The target is a response regulator transcription factor from Actinomycetota.

Target sequence: MRKRVVAYVPELIDRSKVAAAAEVTFVSNPAELASVDADLVVVDLSRPGVVDVLPQIRARTIGFGRHTQRDILDAARAAGCDEVLVRSDFFPRIRELLS

Starting nanobody (VHH), numbered sequentially along the chain: QVQLQESGGGLVQAGGSLRLSCAASGSLSGFNSLGWYRQAPGKEREQVAGILNGGALDYADSVKGRFTISRDNDTVYLQMNSLKPEDTAVYYCAALKISRVIIGDVSIYWGQGTQVTVSS

A model of the two together, with the target as the first chain:
Amino acid sequence: MRKRVVAYVPELIDRSKVAAAAEVTFVSNPAELASVDADLVVVDLSRPGVVDVLPQIRARTIGFGRHTQRDILDAARAAGCDEVLVRSDFFPRIRELLS
Amino acid sequence: QVQLQESGGGLVQAGGSLRLSCAASGSLSGFNSLGWYRQAPGKEREQVAGILNGGALDYADSVKGRFTISRDNDTVYLQMNSLKPEDTAVYYCAALKISRVIIGDVSIYWGQGTQVTVSS
Repeated sequence: MRKRVVAYVPELIDRSKVAAAAEVTFVSNPAELASVDADLVVVDLSRPGVVDVLPQIRARTIGFGRHTQRDILDAARAAGCDEVLVRSDFFPRIRELLS
Repeated sequence: QVQLQESGGGLVQAGGSLRLSCAASGSLSGFNSLGWYRQAPGKEREQVAGILNGGALDYADSVKGRFTISRDNDTVYLQMNSLKPEDTAVYYCAALKISRVIIGDVSIYWGQGTQVTVSS
């Protein structure tokens, strides 16, 4: 059975890198993440609404953000995001993380 | 190889409008995503608007409700209304393609950029 990965990544370059790294289903709205049936959820923490939905996501969740957005990263950890990574850690490891 | 050329930039007063165009030298039908980025002096390049794979649209919060991205064949547009001084930047057209040759690779084609200056 292949891993079911769902992502909310609307930034074009980041989204394309995610799509190139694995078979991924994208949602258009972070609220949709509360009802997905997935093995792994990947989110861009910098986007509005993402931190707020994190407590409702049932799957293992990886969030990525910028090191300069410390408050957002800390809020994501507090909201229950399983892995909170800076971009410089996430993108070089993307194939490993999404496998 | 696709070449992208932006036009329509210029000097405009706050509250004004501009329409940017991005002409491609070839077909855009093979591209996964198309969009507009901007870069202000001393800042990183940022996405302004995008046509995502599947046709969904995305806008930066700072421009939502004021800017509209659209496409007509091999030309991409950005209609910019209610312009503010903080919109001053070089605007770049981008086309993105997922490589079938190098698995996991993304090719990004950039235009040369067009200056938009919004005076207060």

All structures here are computed models, and the effects on binding are estimates drawn from them that no experiment has tested.

Gly35Glu, in CDR1 of the nanobody, is predicted to weaken binding. The glycine only grazes target Leu12, whereas the glutamate rests against it and forms a salt bridge with target Arg15. The pose shifts, however. Binder Asn32 and Ser33 gain hydrogen bonds to Arg15, but binder Gln47 lets go of Leu12 and binder Glu44 loses its salt bridge to target Arg66. Making room for the glutamate may cost more than the new contacts return. The starting nanobody remains the template, the best design so far on which each mutant is built.

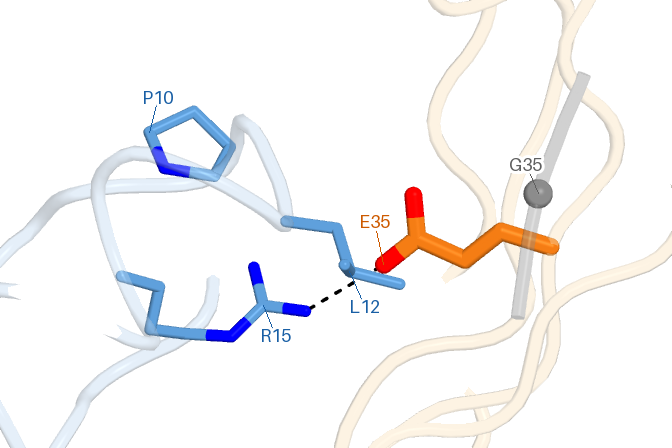
Gly35Glu with target Pro10, Leu12 and Arg15; the old side chain is gray, the new one orange and target residues blue. Here and below, any dashes link polar atoms that lie close in one sampled model; the text follows the consensus of the predictions, so the two can differ.

Leu96Asp, in CDR3, is expected to reduce affinity sharply. Leucine lies against target Leu12 and Ile13, and with aspartate in its place the nanobody cannot be positioned reliably on the target. A likely reason is that a short carboxylate gives up hydrophobic contact and is costly to strip of water beside two aliphatic side chains.

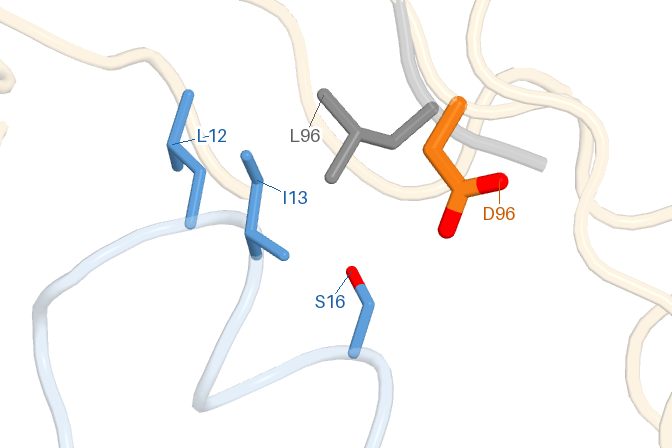
Leu96Asp laid onto the earlier design's pose, with target Leu12, Ile13 and Ser16.

At the same position, Leu96Lys is predicted to be strongly deleterious. Lysine has a longer aliphatic stem than aspartate, yet it too yields no dependable model of the complex. Since opposite charges fare alike, the trouble probably lies in replacing leucine's nonpolar contact with a charged group of either sign. The template keeps Leu96.

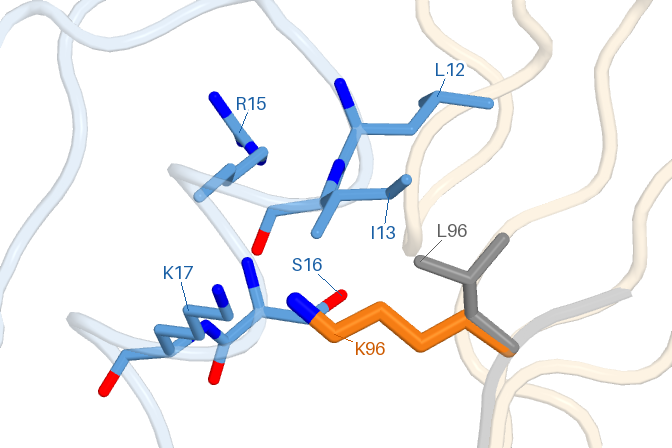
Leu96Lys superimposed on the earlier design's pose, with target Leu12, Ile13, Arg15, Ser16 and Lys17.

A mutant combining Asn53Gly and Ala56Ser in CDR2 with Asp105Glu in CDR3 is predicted to strengthen binding. Binder position 53 gives up its hydrogen bond to target Arg15, while positions 56 and 105 still only brush target Ser28 and Ala20, respectively. Binder Ile103 also loses a backbone hydrogen bond to target Arg95. These contacts do not explain the gain. Glycine may let CDR2 turn more easily, and serine adds a hydroxyl near Ser28, but no single mutation can be credited. All three enter the template.

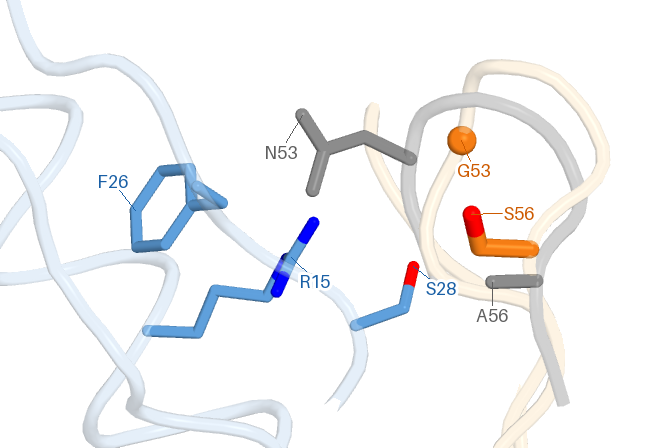
Asn53Gly and Ala56Ser with target Arg15, Phe26 and Ser28.

Together, Leu34Trp in CDR1, Gly50Lys in CDR2 and Ile108Val in CDR3 are predicted to destabilize the complex severely. In the template, Leu34 and Gly50 sit at the edge of target Leu12, and Ile108 leans on target Ile13. The mutant has no well-defined bound pose. Added bulk and charge near Leu12 could crowd the site, and valine offers Ile13 less surface, but these effects cannot be separated. None of the three is kept.

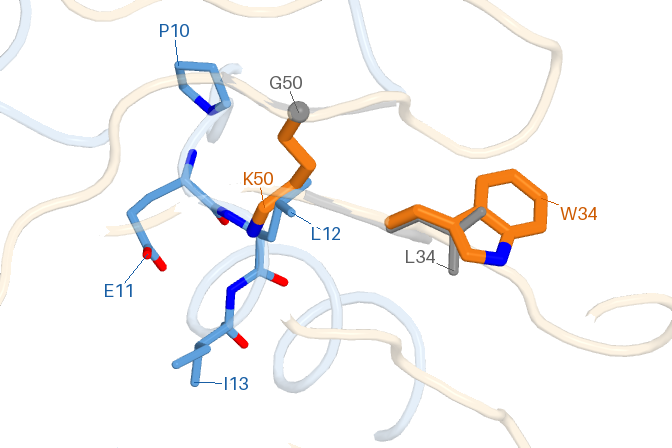
Gly50Lys and Leu34Trp laid onto the earlier design's pose, with target Pro10, Glu11, Leu12 and Ile13.

The CDR1 mutation Ser33Gly is predicted to be beneficial. Serine makes glancing contact with target Leu12 and Ser16, and glycine retains only the light touch on Leu12. No new contact accounts for the result, although removing the side chain may relax the loop or give the target helix more room. Gly33 is carried forward.

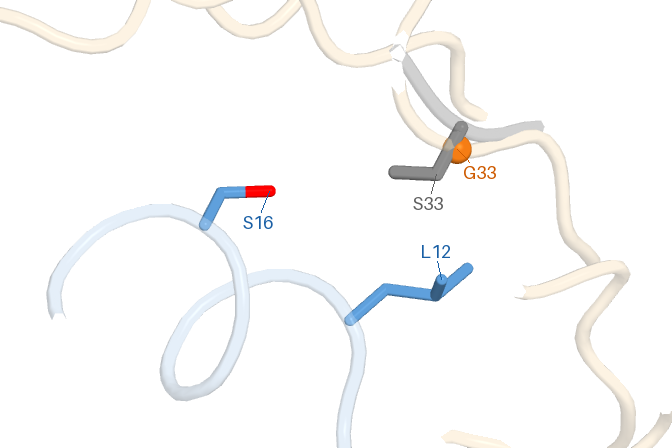
Ser33Gly with target Leu12 and Ser16.

With Ile51Gly in CDR2, the nanobody is expected to be a much weaker binder. Either residue scarcely reaches target Leu12, so the effect appears to be indirect. Binder Leu52 trades its contact with target Pro10 for one with target Ser16. Hydrogen bonds also disappear between binder Gln47 and the Pro10 backbone, and between binder Ser56 and target Ser28. The isoleucine, which stays in the template, probably braces CDR2 from within the nanobody.

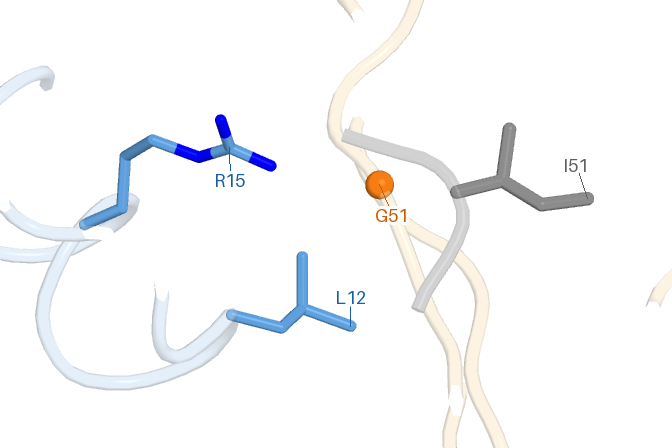
Ile51Gly with target Leu12 and Arg15.

Asp58Gly, also in CDR2, is predicted to weaken binding greatly. Aspartate sits against target Pro10 and pairs its negative charge with target Arg47, while glycine makes no lasting contact. Binder Gln47 also loses its hydrogen bond to Pro10, binder Leu52 its packing there, and binder Ser56 its hydrogen bond to target Ser28. Asp58 thus seems to anchor this side of the interface, and it is retained.

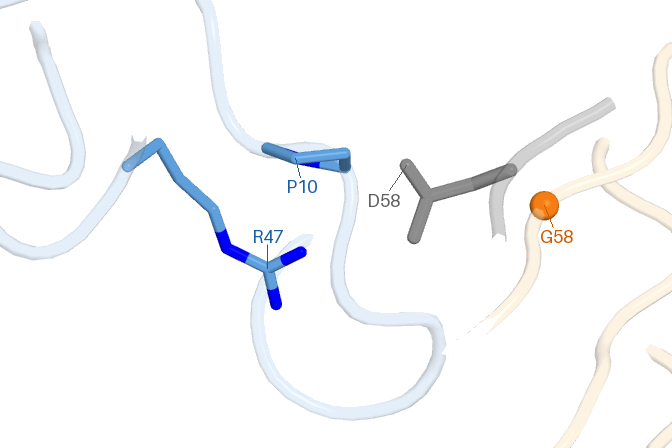
Asp58Gly with target Pro10 and Arg47.

Combining Leu34Phe, Asp58Leu and Gly104Arg, one in each CDR, is expected to reduce affinity substantially. Phe34 remains marginal to target Leu12. Arg104 turns a faint contact with target Ala20 into packing and adds a backbone hydrogen bond to target Arg95. Leu58 meets Leu12 but abandons target Pro10 and the salt bridge to target Arg47, and binder Leu52 comes away from both Pro10 and Leu12. Loss of the aspartate is a plausible cause given Asp58Gly, though this mutant does not isolate it. The template is unchanged.

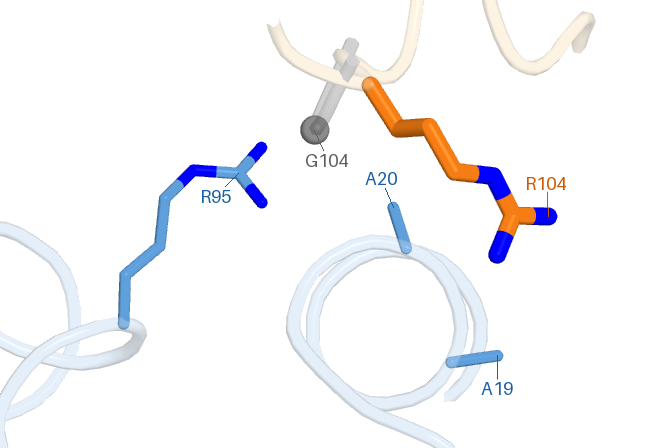
Gly104Arg with target Ala19, Ala20 and Arg95.

Gly55Ser, in CDR2, is predicted to be highly deleterious. Neither residue has a persistent contact with the target. Elsewhere, binder Tyr37 gains packing against target Leu12, but the hydrogen bonds from binder Gln47 to target Pro10 and from binder Ser56 to target Ser28 are lost. Glycine permits backbone angles that are unfavorable for other residues, so serine may distort the turn and displace its neighbors. Gly55 stays.

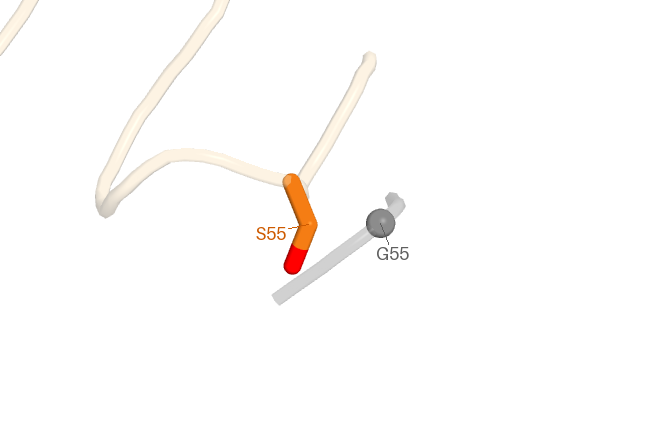
Gly55Ser, with no target residue close enough to be drawn.

Ile51Ala is predicted to destabilize the complex markedly. Like isoleucine, alanine hardly meets target Leu12. Binder Gln47 nevertheless loses its packing against Leu12 and its hydrogen bond to target Pro10, and binder Ser56 again parts from target Ser28. Read alongside Ile51Gly, this suggests that a methyl group is too small to provide the support CDR2 gets from isoleucine. The mutation is dropped.

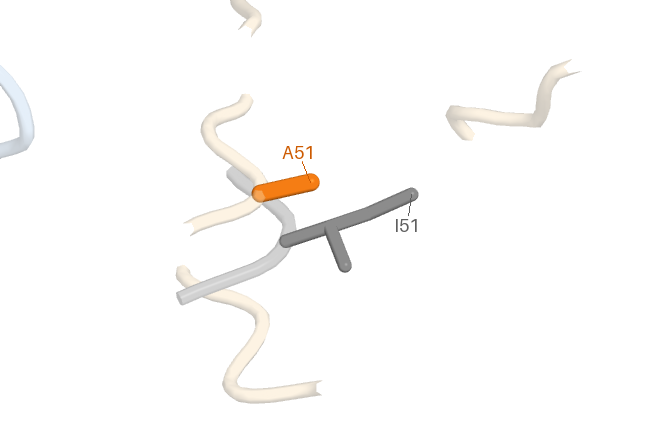
Ile51Ala, with no target residue near enough to appear.

The mutant carrying Asp58Asn and Tyr59Trp in CDR2 and Ile98Leu in CDR3 is expected to be a far weaker binder. Asn58 still lies against target Pro10 and hydrogen bonds to its backbone, but a neutral amide cannot keep the salt bridge to target Arg47. Trp59 loses the tyrosine's slight contact with Arg47, and Leu98 reaches target Ala20 without the isoleucine's contact with target Ala19. Binder Gln47 and Ser56 lose their hydrogen bonds to target Pro10 and Ser28. The result fits a need for negative charge at position 58, though the other mutations may contribute. None is adopted.

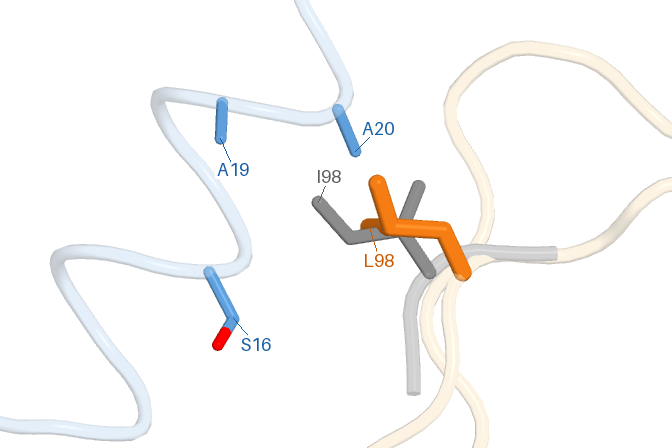
Ile98Leu with target Ser16, Ala19 and Ala20.

Ile108Leu, in CDR3, is expected to enhance affinity. Both isomers press against target Ile13, and the differences appear elsewhere. Binder Tyr37 gains packing against target Leu12 and a hydrogen bond to its backbone, and binder Asn32 gains a hydrogen bond to target Arg15. In exchange, binder Gln47 and Leu52 stop packing against Leu12, and Leu52 also leaves Arg15. Moving the side chain's branch point outward may let the target helix settle differently while preserving the hydrophobic contact. Leu108 joins the template.

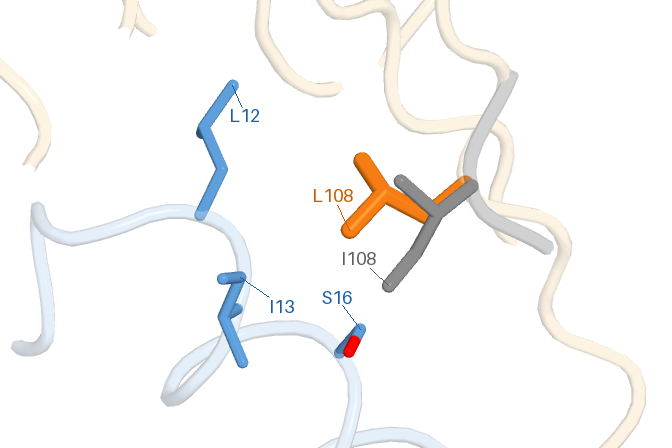
Ile108Leu, with the old binder laid onto the new pose, beside target Leu12, Ile13 and Ser16.

In CDR2, Gly54His is predicted to be neutral. Histidine, like glycine, only skims target Ser28, and binder Leu52 regains its contact with target Arg15. This position seems to have room for a larger side chain without drawing any benefit from it, in contrast to the sensitive Gly55 beside it. The template keeps Gly54.

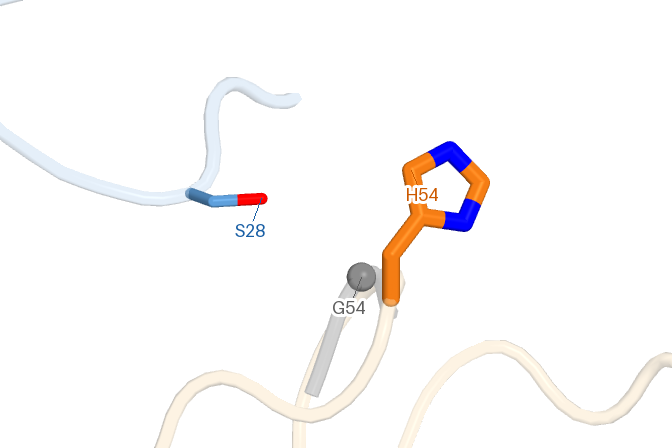
Gly54His with target Ser28.

Ala94Leu, at the base of CDR3, is predicted to weaken binding. Leucine makes full contact with target Leu12, which alanine only approaches. However, binder Tyr37 loses its own packing against Leu12, binder Leu108 moves from target Ile13 to target Ser16, and binder Asn32 loses its hydrogen bond to target Arg15. The larger side chain appears to compete for space that is already well used, and it is not kept.

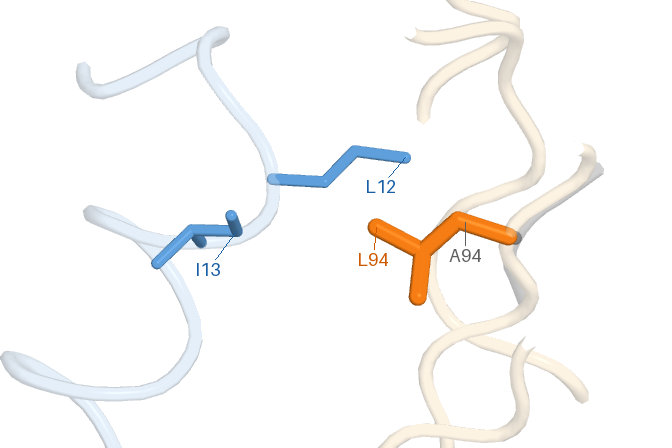
Ala94Leu with target Leu12 and Ile13.

Asn32Asp, in CDR1, is expected to leave affinity about the same. Asparagine hydrogen bonds to target Arg15, and aspartate holds the same residue through a backbone hydrogen bond. No salt bridge forms despite the complementary charges, which may be why the exchange gains nothing. Asn32 remains in the template.

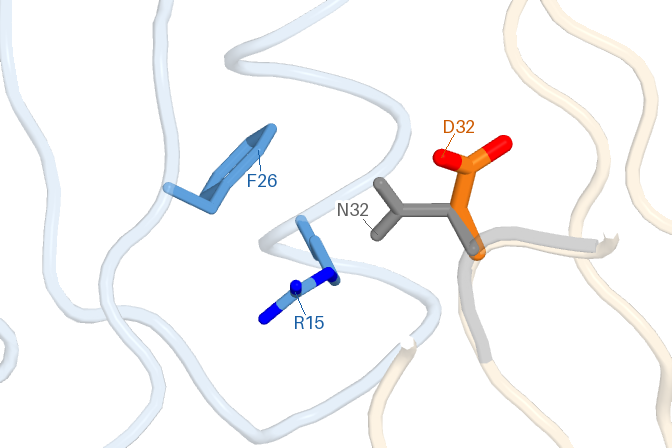
Asn32Asp with target Arg15 and Phe26.

Gly33Arg and Gly35Asp in CDR1, together with Asp58Ile in CDR2, are predicted to be severely deleterious. In the template, both glycines border target Leu12, while Asp58 engages target Pro10 and Arg47. The mutant gives no trustworthy pose from which to read new contacts. It introduces charges beside a hydrophobic residue and removes the partner of Arg47, and either change could contribute. All three mutations are discarded.

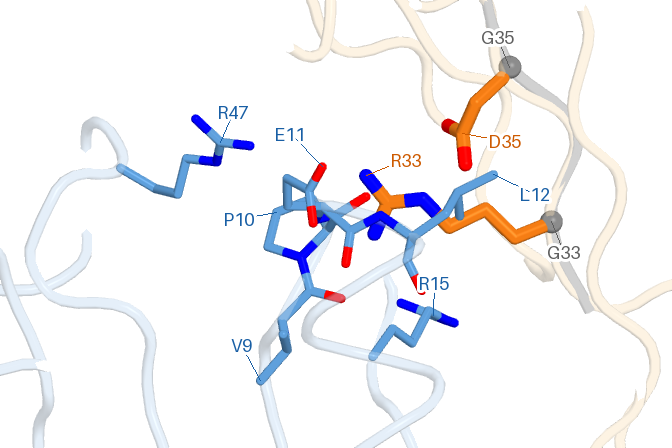
Gly33Arg and Gly35Asp laid onto the earlier design's pose, with target Val9, Pro10, Glu11, Leu12, Arg15 and Arg47.

Leu108Phe is predicted neither to stabilize nor to destabilize the complex appreciably. The aromatic ring keeps leucine's contact with target Ile13 and extends to target Leu12. This CDR3 position apparently accepts a larger hydrophobic residue, although the extra contact brings no clear advantage. The template retains Leu108.

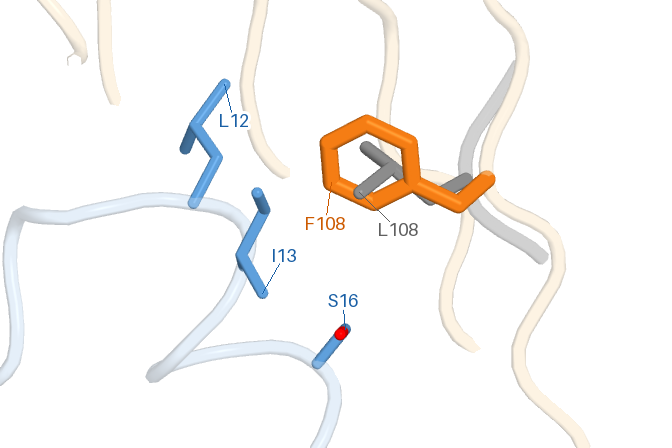
Leu108Phe with target Leu12, Ile13 and Ser16.

Leu96Met is expected to reduce affinity. In the current template, Leu96 lies against target Arg15 and Ser16, and methionine keeps both contacts. The losses are spread around it: binder Asn32 no longer hydrogen bonds to Arg15, nor binder Ser56 to the backbone of target Ser28, and binder Ile98 leaves target Phe26. Alongside the aspartate and lysine mutants, this suggests that leucine's branched shape matters here as well as its nonpolar character. Leu96 is kept.

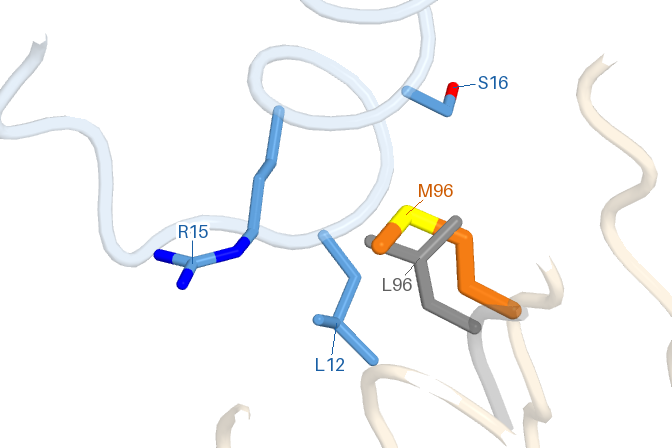
Leu96Met with target Leu12, Arg15 and Ser16.

The best design overall carries Ser33Gly, Asn53Gly, Ala56Ser, Asp105Glu and Ile108Leu. It is expected to be a much stronger binder than the starting nanobody, and its interface is modeled with confidence.

Final sequence: QVQLQESGGGLVQAGGSLRLSCAASGSLSGFNGLGWYRQAPGKEREQVAGILGGGSLDYADSVKGRFTISRDNDTVYLQMNSLKPEDTAVYYCAALKISRVIIGEVSLYWGQGTQVTVSS

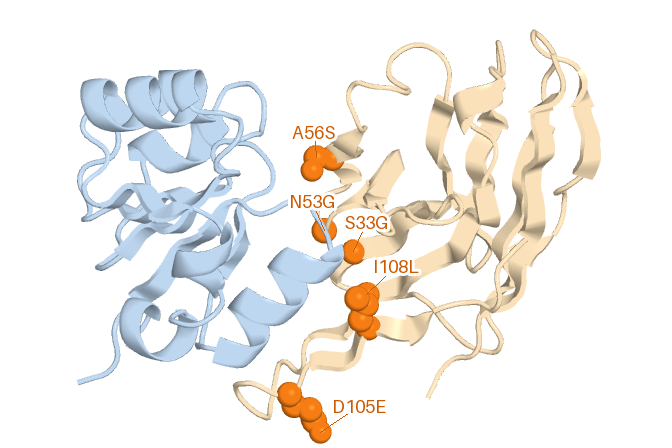
The whole final complex, with the target pale blue, the binder pale orange and the side chains that differ from the start as orange spheres.

The predictions favor a binder that surrounds target Leu12 and Ile13 with hydrophobic side chains and hydrogen bonds to the adjoining backbone. The nanobody framework does much of this: Tyr37 covers target Glu11, Leu12 and Ile13, Gln47 bonds to the backbone of target Pro10 and Leu12, and Trp110 rests on Ile13. In CDR3, position 108 favors leucine against Ile13, with phenylalanine about as good. Binder Leu96, Ile98 and Val106 extend the nonpolar contact along the target helix, and leucine is the preferred residue among those tried at position 96.

On the polar side, the models favor aspartate at binder position 58 to pair with target Arg47, and either asparagine or aspartate at position 32 to meet target Arg15. Binder Gly53 and Ser56 hydrogen bond to target Ser28 in the final model, though their separate contributions are unknown. Binder positions 33, 35 and 94, close to target Leu12, are best kept small. The predictions argue against adding bulk or charge there, placing a charge at position 96, or removing the charge at position 58. They also disfavor shortening binder Ile51 or replacing Gly55, which seem to hold CDR2 in shape while making little or no contact with the target.